# Nanobody side chains at the surface of spermine N(1)-acetyltransferase 1

The target is spermine N(1)-acetyltransferase 1 from Sauria, possibly a single domain of the protein.

Target sequence: MSSNSLNRFRVRPAEPRDCTEILRLIKELAAFENMPNAVKVTETDLLRDGFGSRPFFQCLIAEANKDDAMQETDIVGFAMYYYTYDPWIGKLLYLEDFYVMDEYRGWGIGTELLKRLSQQSKPTAAACISLLLFGTSHL

Starting nanobody (VHH): QVQLQESGGGLVQPGGSLRLSCAASGSGFSIKLMGWYRQPPGKQREWVATITDDGTTYYADSVKGRFAISRDNAKNTVYLQMNDLKPEDTAVYYCNAHLSSSDSWGQGTQVTVSS

Predicted structure:
Amino acid sequence: MSSNSLNRFRVRPAEPRDCTEILRLIKELAAFENMPNAVKVTETDLLRDGFGSRPFFQCLIAEANKDDAMQETDIVGFAMYYYTYDPWIGKLLYLEDFYVMDEYRGWGIGTELLKRLSQQSKPTAAACISLLLFGTSHL
Amino acid sequence: QVQLQESGGGLVQPGGSLRLSCAASGSGFSIKLMGWYRQPPGKQREWVATITDDGTTYYADSVKGRFAISRDNAKNTVYLQMNDLKPEDTAVYYCNAHLSSSDSWGQGTQVTVSS
Repeated sequence: MSSNSLNRFRVRPAEPRDCTEILRLIKELAAFENMPNAVKVTETDLLRDGFGSRPFFQCLIAEANKDDAMQETDIVGFAMYYYTYDPWIGKLLYLEDFYVMDEYRGWGIGTELLKRLSQQSKPTAAACISLLLFGTSHL
Repeated sequence: QVQLQESGGGLVQPGGSLRLSCAASGSGFSIKLMGWYRQPPGKQREWVATITDDGTTYYADSVKGRFAISRDNAKNTVYLQMNDLKPEDTAVYYCNAHLSSSDSWGQGTQVTVSS
């Protein structure tokens, strides 16, 4: 399955090297919500908890092309999620945080992040994303 | 500026072993993370293993138990010991050094697992 269909941006699973930028985006979201001091998680926490032997979360990131000549990209959005279990439905994908930087709104990045999560949650027992999304009407 | 030089790739039969090396050169930096990534034929690059400056290791599920990352701080070199190699491990393997705000990549070394 191709994960890169657009020249302007690409969505992919996060890698350990992305933790610096993921933390930056988490702090941007917190600041946007007037909670700049609420973020307690560190890069070391993200490494351990996302990529250790027992991950607590998974993450997609969005890369925007900055310069074609140098393969330079910016990390401009993320979706942090985890699987949980519902005794009536089974495995569910729970979306914890979802953010795209303002200057990259309107590129379709948010839609692509949600599309990828929806595709990942399509076992025969459908996962539910929607009811706990933070502060958004953009499903 | 950090330069990375990979070595150790080659052709090996299934079940075999290879050891990749990545020597980092450049002046006076603290490299926060070093790691290995691979790009299988016709696929996107994927993460394989990471080692922190204090020696903590992280592995992708597909290689856990078969691959081991280590580092020699005196030589600024990171190793990937690959055991029980399988055809799906065939890829170009890239070394990555993550500094505080940027990444350096090596040129890649080809690993081919085939009879």

Residues are numbered sequentially along each chain, not by an antibody scheme. All structures and binding outcomes here come from computation, not measurement.

The target site comprises helical residues P16, R17, C19, T20, E43, T44, L47, R48 and F51, strand residue R10, and loop residues E15, G52 and S53. It offers both charges and nonpolar patches. The starting nanobody meets it with all three CDR loops and with framework residues Y37, R45, W47 and W105.

Each design is compared with the reference, the best design so far, which is initially the starting nanobody. Changes always refer to the binder.

## 1. Y59F and D103S

With Y59F in CDR2 and D103S in CDR3, predicted affinity decreases sharply. In the reference, Y59 only grazes target F51, while D103 forms a salt bridge with target R17. Serine cannot supply that negative charge, a plausible cost, but the variant has no reliable pose in which to check. The reference stays.

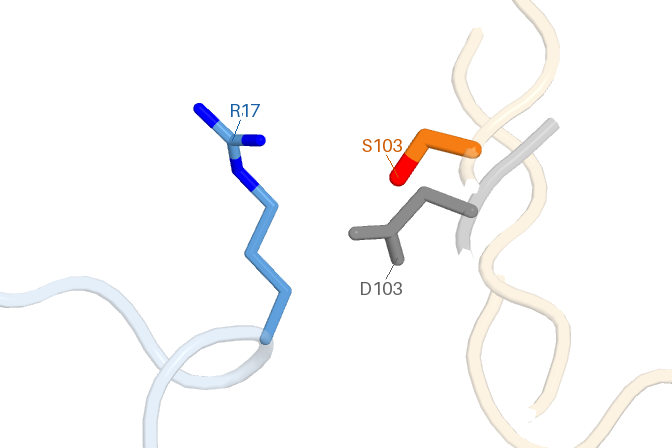
D103S beside target R17, with the old side chain gray, the new one orange and target residues blue, as in all close-ups. The close-ups each come from a single predicted structure, whose polar contacts are dashed; some don't hold up in repeat predictions, and the text doesn't count them.

## 2. T50I and D103N

Combining T50I in CDR2 with D103N ranks far worse. T50 rests against target P16, and isoleucine puts more nonpolar bulk there. Asparagine keeps aspartate's shape but lacks its charge for target R17. The placement of the binder becomes uncertain, so either change could be responsible.

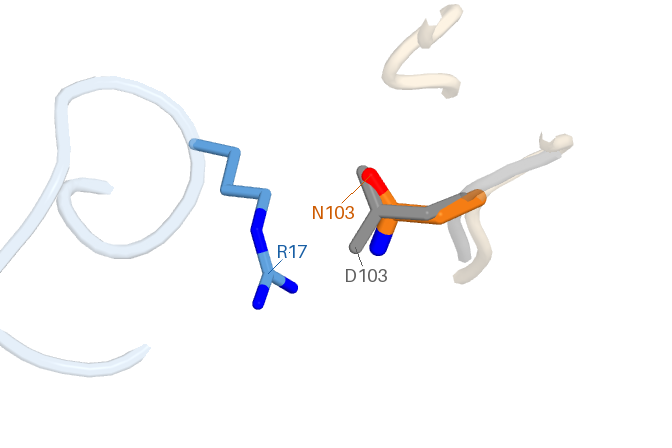
D103N near target R17, laid onto the reference pose.

## 3. Y58M and D103Y

For Y58M in CDR2 with D103Y, computed binding goes down steeply. The Y58 ring lies against target L47, R48, F51 and G52, and flexible methionine may cover that patch less well. Tyrosine at 103 also forfeits the salt bridge. No dependable pose emerges.

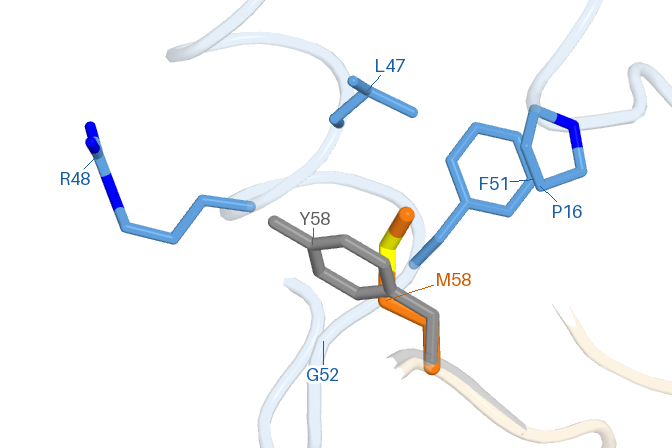
Y58M on the reference pose, with target P16, L47, R48, F51 and G52.

## 4. T50R and Y59Q

The CDR2 pair T50R and Y59Q is strongly disfavored by the calculation. Arginine brings a long, charged side chain to a spot where compact threonine meets nonpolar target P16, while glutamine removes the ring near target F51. Crowding at 50 is possible, though the model cannot place this variant with confidence.

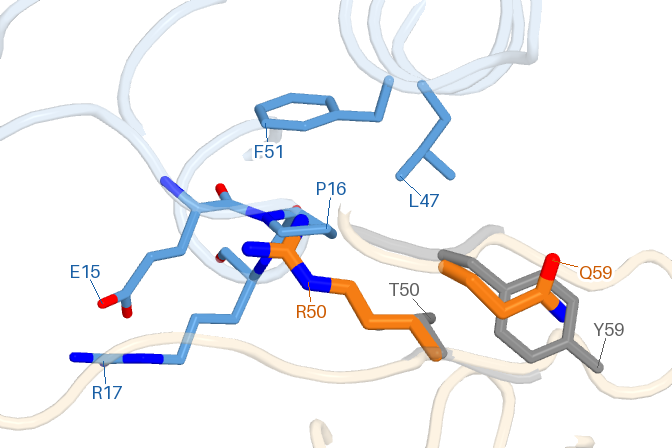
T50R and Y59Q on the reference pose, near target E15, P16, R17, L47 and F51.

## 5. K32Y and H98K

With K32Y in CDR1 and H98K in CDR3, the modelled interaction gets much weaker, and the pose is unresolved. K32 originally forms a salt bridge with target E43, which tyrosine cannot do. H98 touches target R17 and hydrogen-bonds to T20, so lysine there may be repelled by the arginine.

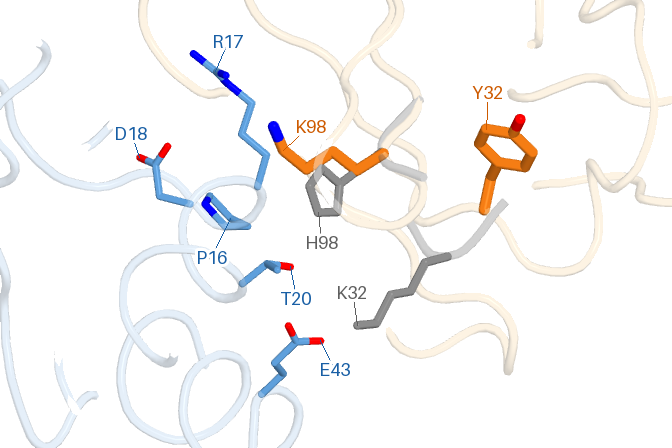
H98K and K32Y on the reference pose, with target P16, R17, D18, T20 and E43.

## 6. Y58D and H98R

Y58D together with H98R ranks far below the reference. Aspartate replaces the ring covering target L47 and F51 with a small charged group, and arginine again puts positive charge near target R17. Both look chemically unfavorable, but no trustworthy pose confirms either explanation.

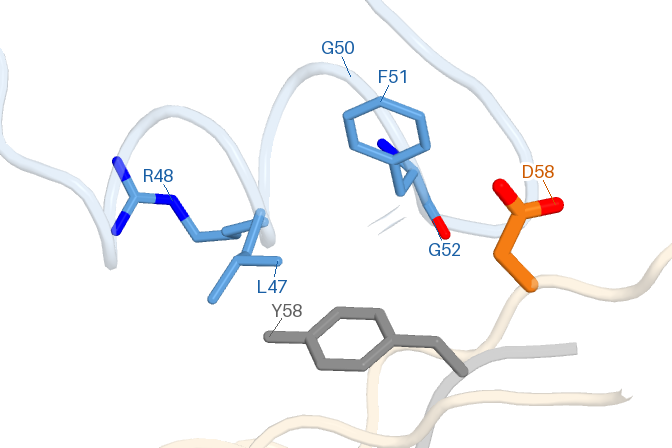
Y58D beside target L47, R48, G50, F51 and G52.

## 7. Y58S and D103W

When Y58S accompanies D103W, predicted affinity decreases greatly and the binder's position is unclear. Serine is probably too short to cover the patch around target L47 and F51. Tryptophan could in principle stack against target R17, but it gives up aspartate's ion pair. The starting nanobody remains the reference.

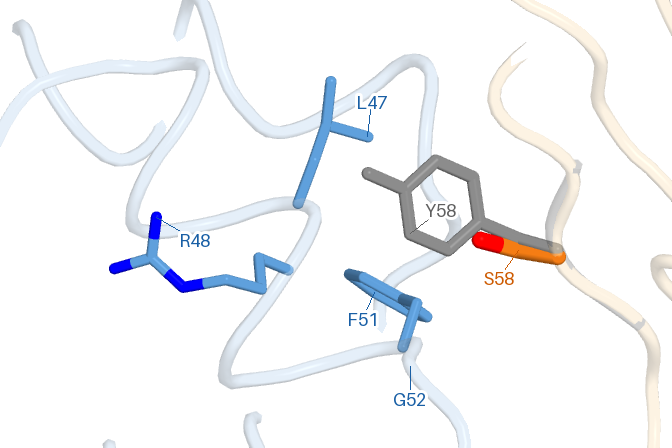
Y58S on the reference pose, facing target L47, R48, F51 and G52.

## 8. T50S and Y59F

With T50S and Y59F, computed binding goes up. Serine keeps the contact with target P16, and phenylalanine brushes target F51 as tyrosine did. Elsewhere, binder L33 gains contact with P16, while K32 loses its salt bridge to target E43. Trimming a methyl group and a hydroxyl may let the surfaces settle differently, but the contacts do not clearly explain the gain.

Both changes carry forward into the new reference. Since Y59F is tolerated here, D103S becomes the likelier cause of the decrease in design 1.

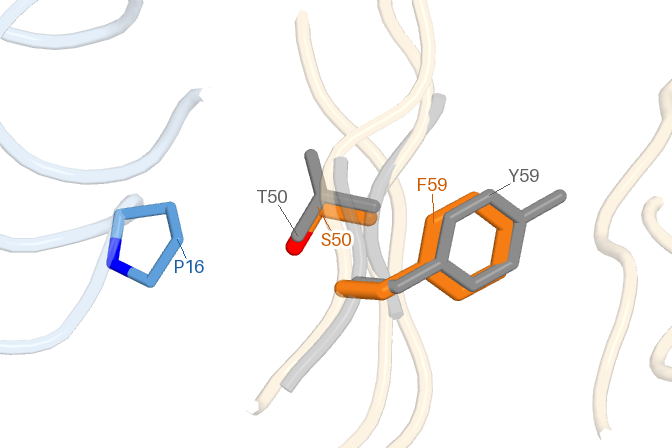
T50S and Y59F, with target P16.

## 9. S100M and D103T

The calculation heavily disfavors S100M with D103T, both in CDR3. S100 only skims target T20, so methionine adds bulk at the edge of the interface. Threonine removes the charge paired with target R17. No reliable pose is found, and the reference is unchanged.

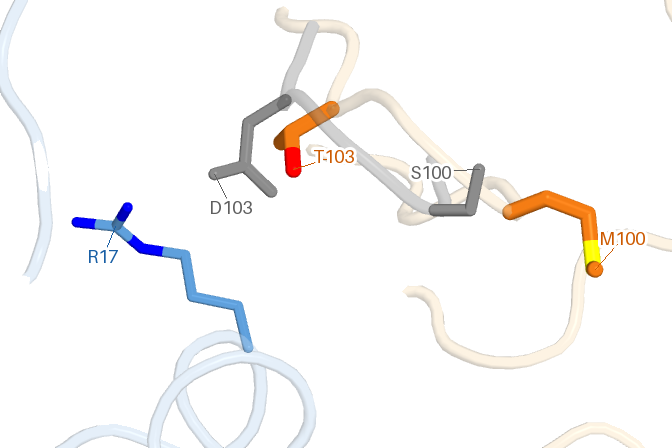
S100M and D103T, with target R17.

## 10. L33F and S50T

L33F in CDR1, paired with the reversion S50T, ranks far worse. Phenylalanine contacts target L47, where leucine contacted P16, and threonine still meets P16. Binder K32 regains its salt bridge, Y37 hydrogen-bonds to target E15 and R17, and R45 no longer sits close to the like-charged R17. However, H98 loses its hydrogen bond to target T20.

That loss may matter, but these mostly favorable shifts do not explain so large a drop. Neither change is kept.

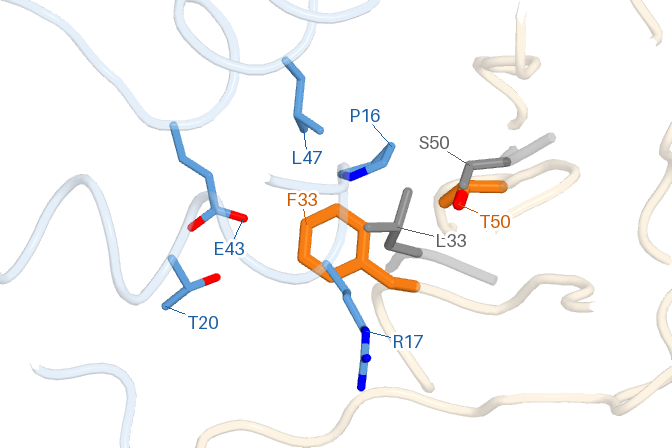
L33F and S50T among target P16, R17, T20, E43 and L47.

## 11. S100L and D103Y

With S100L and D103Y, the modelled interaction gets far weaker. As in design 9, a larger hydrophobic residue replaces the serine near target T20, and the salt bridge to target R17 is given up. The pose is again uncertain, and position 100 cannot be judged separately.

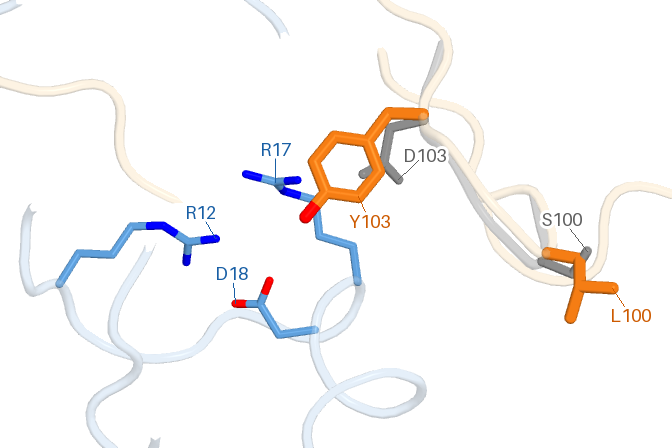
D103Y and S100L on the reference pose, with target R12, R17 and D18.

## 12. H98W and D103Y

For H98W with D103Y, computed binding goes down markedly, leaving no credible pose. In the reference, H98 lies against target R17 and hydrogen-bonds to its backbone and to T20. Tryptophan is larger and lacks histidine's acceptor nitrogen, so it may fit this polar spot poorly. The charge at 103 is also lost.

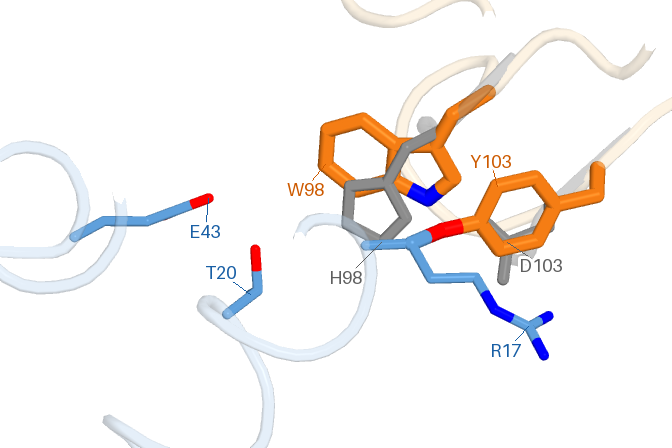
H98W and D103Y near target R17, T20 and E43.

## 13. L33W and Y58F

With L33W and Y58F, predicted affinity increases. Leucine touched target P16, whereas tryptophan spans C19, E43 and L47. F58 retains tyrosine's contacts with target L47, F51 and G52 and adds R48, which this reference's Y58 does not reach. Broader coverage around L47 may explain the gain, although neither change is tested alone.

Binder K32 recovers its salt bridge to target E43, Y37 hydrogen-bonds to the R17 backbone, and the W47 backbone hydrogen-bonds to E15. Binder R45 is no longer close to target R17. In exchange, Q44 loses its hydrogen bond to target R10, and S50 loosens its contact with P16. Both changes join the reference.

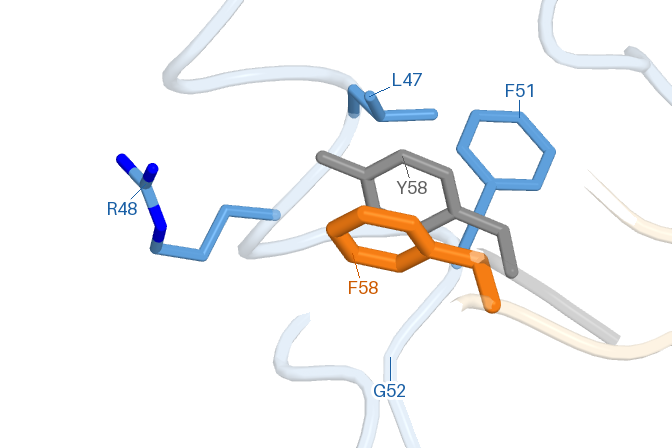
Y58F against target L47, R48, F51 and G52.

## 14. W33Y and F59Y

W33Y with F59Y is disfavored by the calculation. Y33 keeps target E43 and L47, hydrogen-bonds to E43 and reaches P16 and R17, but leaves C19. Y59 makes no steady contact, where phenylalanine grazed target F51.

The pose shifts. Binder S50 returns to target P16, and Y37 trades its bond to the R17 backbone for other hydrogen bonds to E15 and R17. Binder W47 loses both its E15 hydrogen bond and its F51 contact. The new polar contacts apparently fail to compensate, and the reference stands.

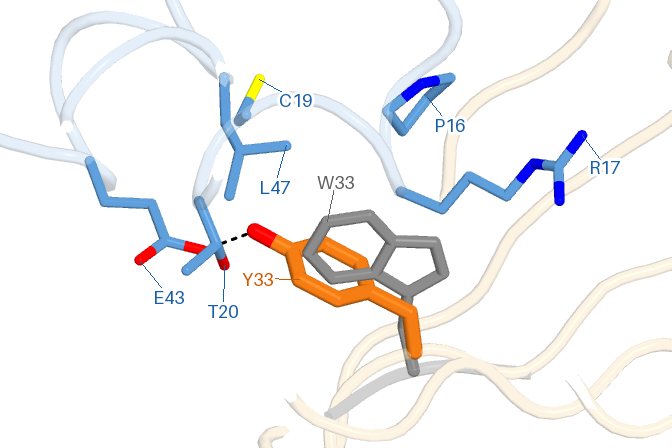
W33Y with target P16, R17, C19, T20, E43 and L47, the old binder laid onto the new pose.

## 15. S50Q and D103T

S50Q combined with D103T ranks much worse, with no well-defined pose. In this reference, S50 and D103 only lightly touch target P16 and R17, respectively, so a broken salt bridge cannot be the explanation. Glutamine may be too long, or aspartate's charge may still help at a distance.

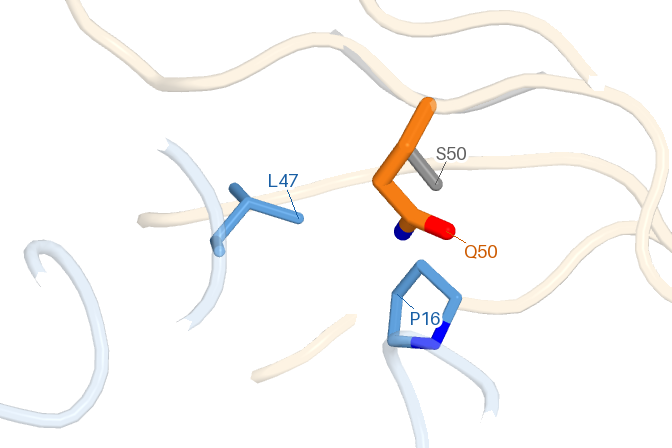
S50Q on the reference pose, near target P16 and L47.

## 16. S50W and F58I

With S50W and F58I, the modelled interaction gets substantially weaker. Tryptophan may crowd the space by target P16. Isoleucine is hydrophobic but lacks the flat ring that covers target L47, R48, F51 and G52. The pose is too uncertain to test either idea, and neither change is kept.

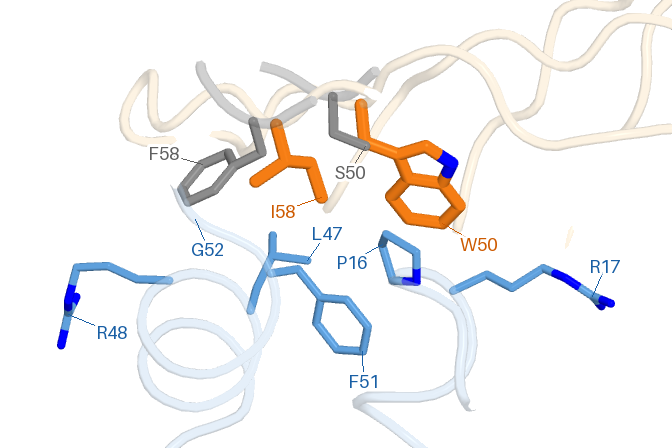
F58I and S50W with target P16, R17, L47, R48, F51 and G52.

## What this target wants from a binder

Design 13 is the best overall, carrying L33W, T50S, Y58F and Y59F. It ranks far better than the start, and its predicted interface is moderately confident.

Final nanobody: QVQLQESGGGLVQPGGSLRLSCAASGSGFSIKWMGWYRQPPGKQREWVASITDDGTTFFADSVKGRFAISRDNAKNTVYLQMNDLKPEDTAVYYCNAHLSSSDSWGQGTQVTVSS

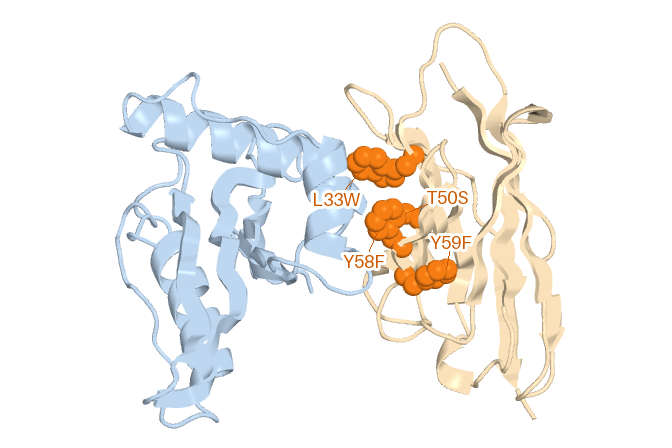
The final complex, with the target pale blue, the binder pale orange and side chains that differ from the start as orange spheres.

Every design changes two positions, so individual preferences are inferences. The predictions favor aromatic coverage around target L47: tryptophan at binder position 33, reaching C19 and E43, and a ring at 58, reaching R48, F51 and G52. They also favor small serine at 50 and phenylalanine at 59.

Polar support in the final model comes from binder K32, paired with target E43, and H98, hydrogen-bonded to T20 and E43. The framework carries much of the rest: Y37 meets target E15 and R17, W47 meets E15, P16 and F51, W105 meets R17, and Q44 meets R10.

The predictions argue against bulky residues at 50, nonaromatic residues at 58, and lysine, arginine or tryptophan at 98. Not every ring serves at 33, since the designs with phenylalanine or tyrosine there rank worse. They also favor keeping aspartate at 103: although its final contact is slight, every design that replaces it ranks far worse.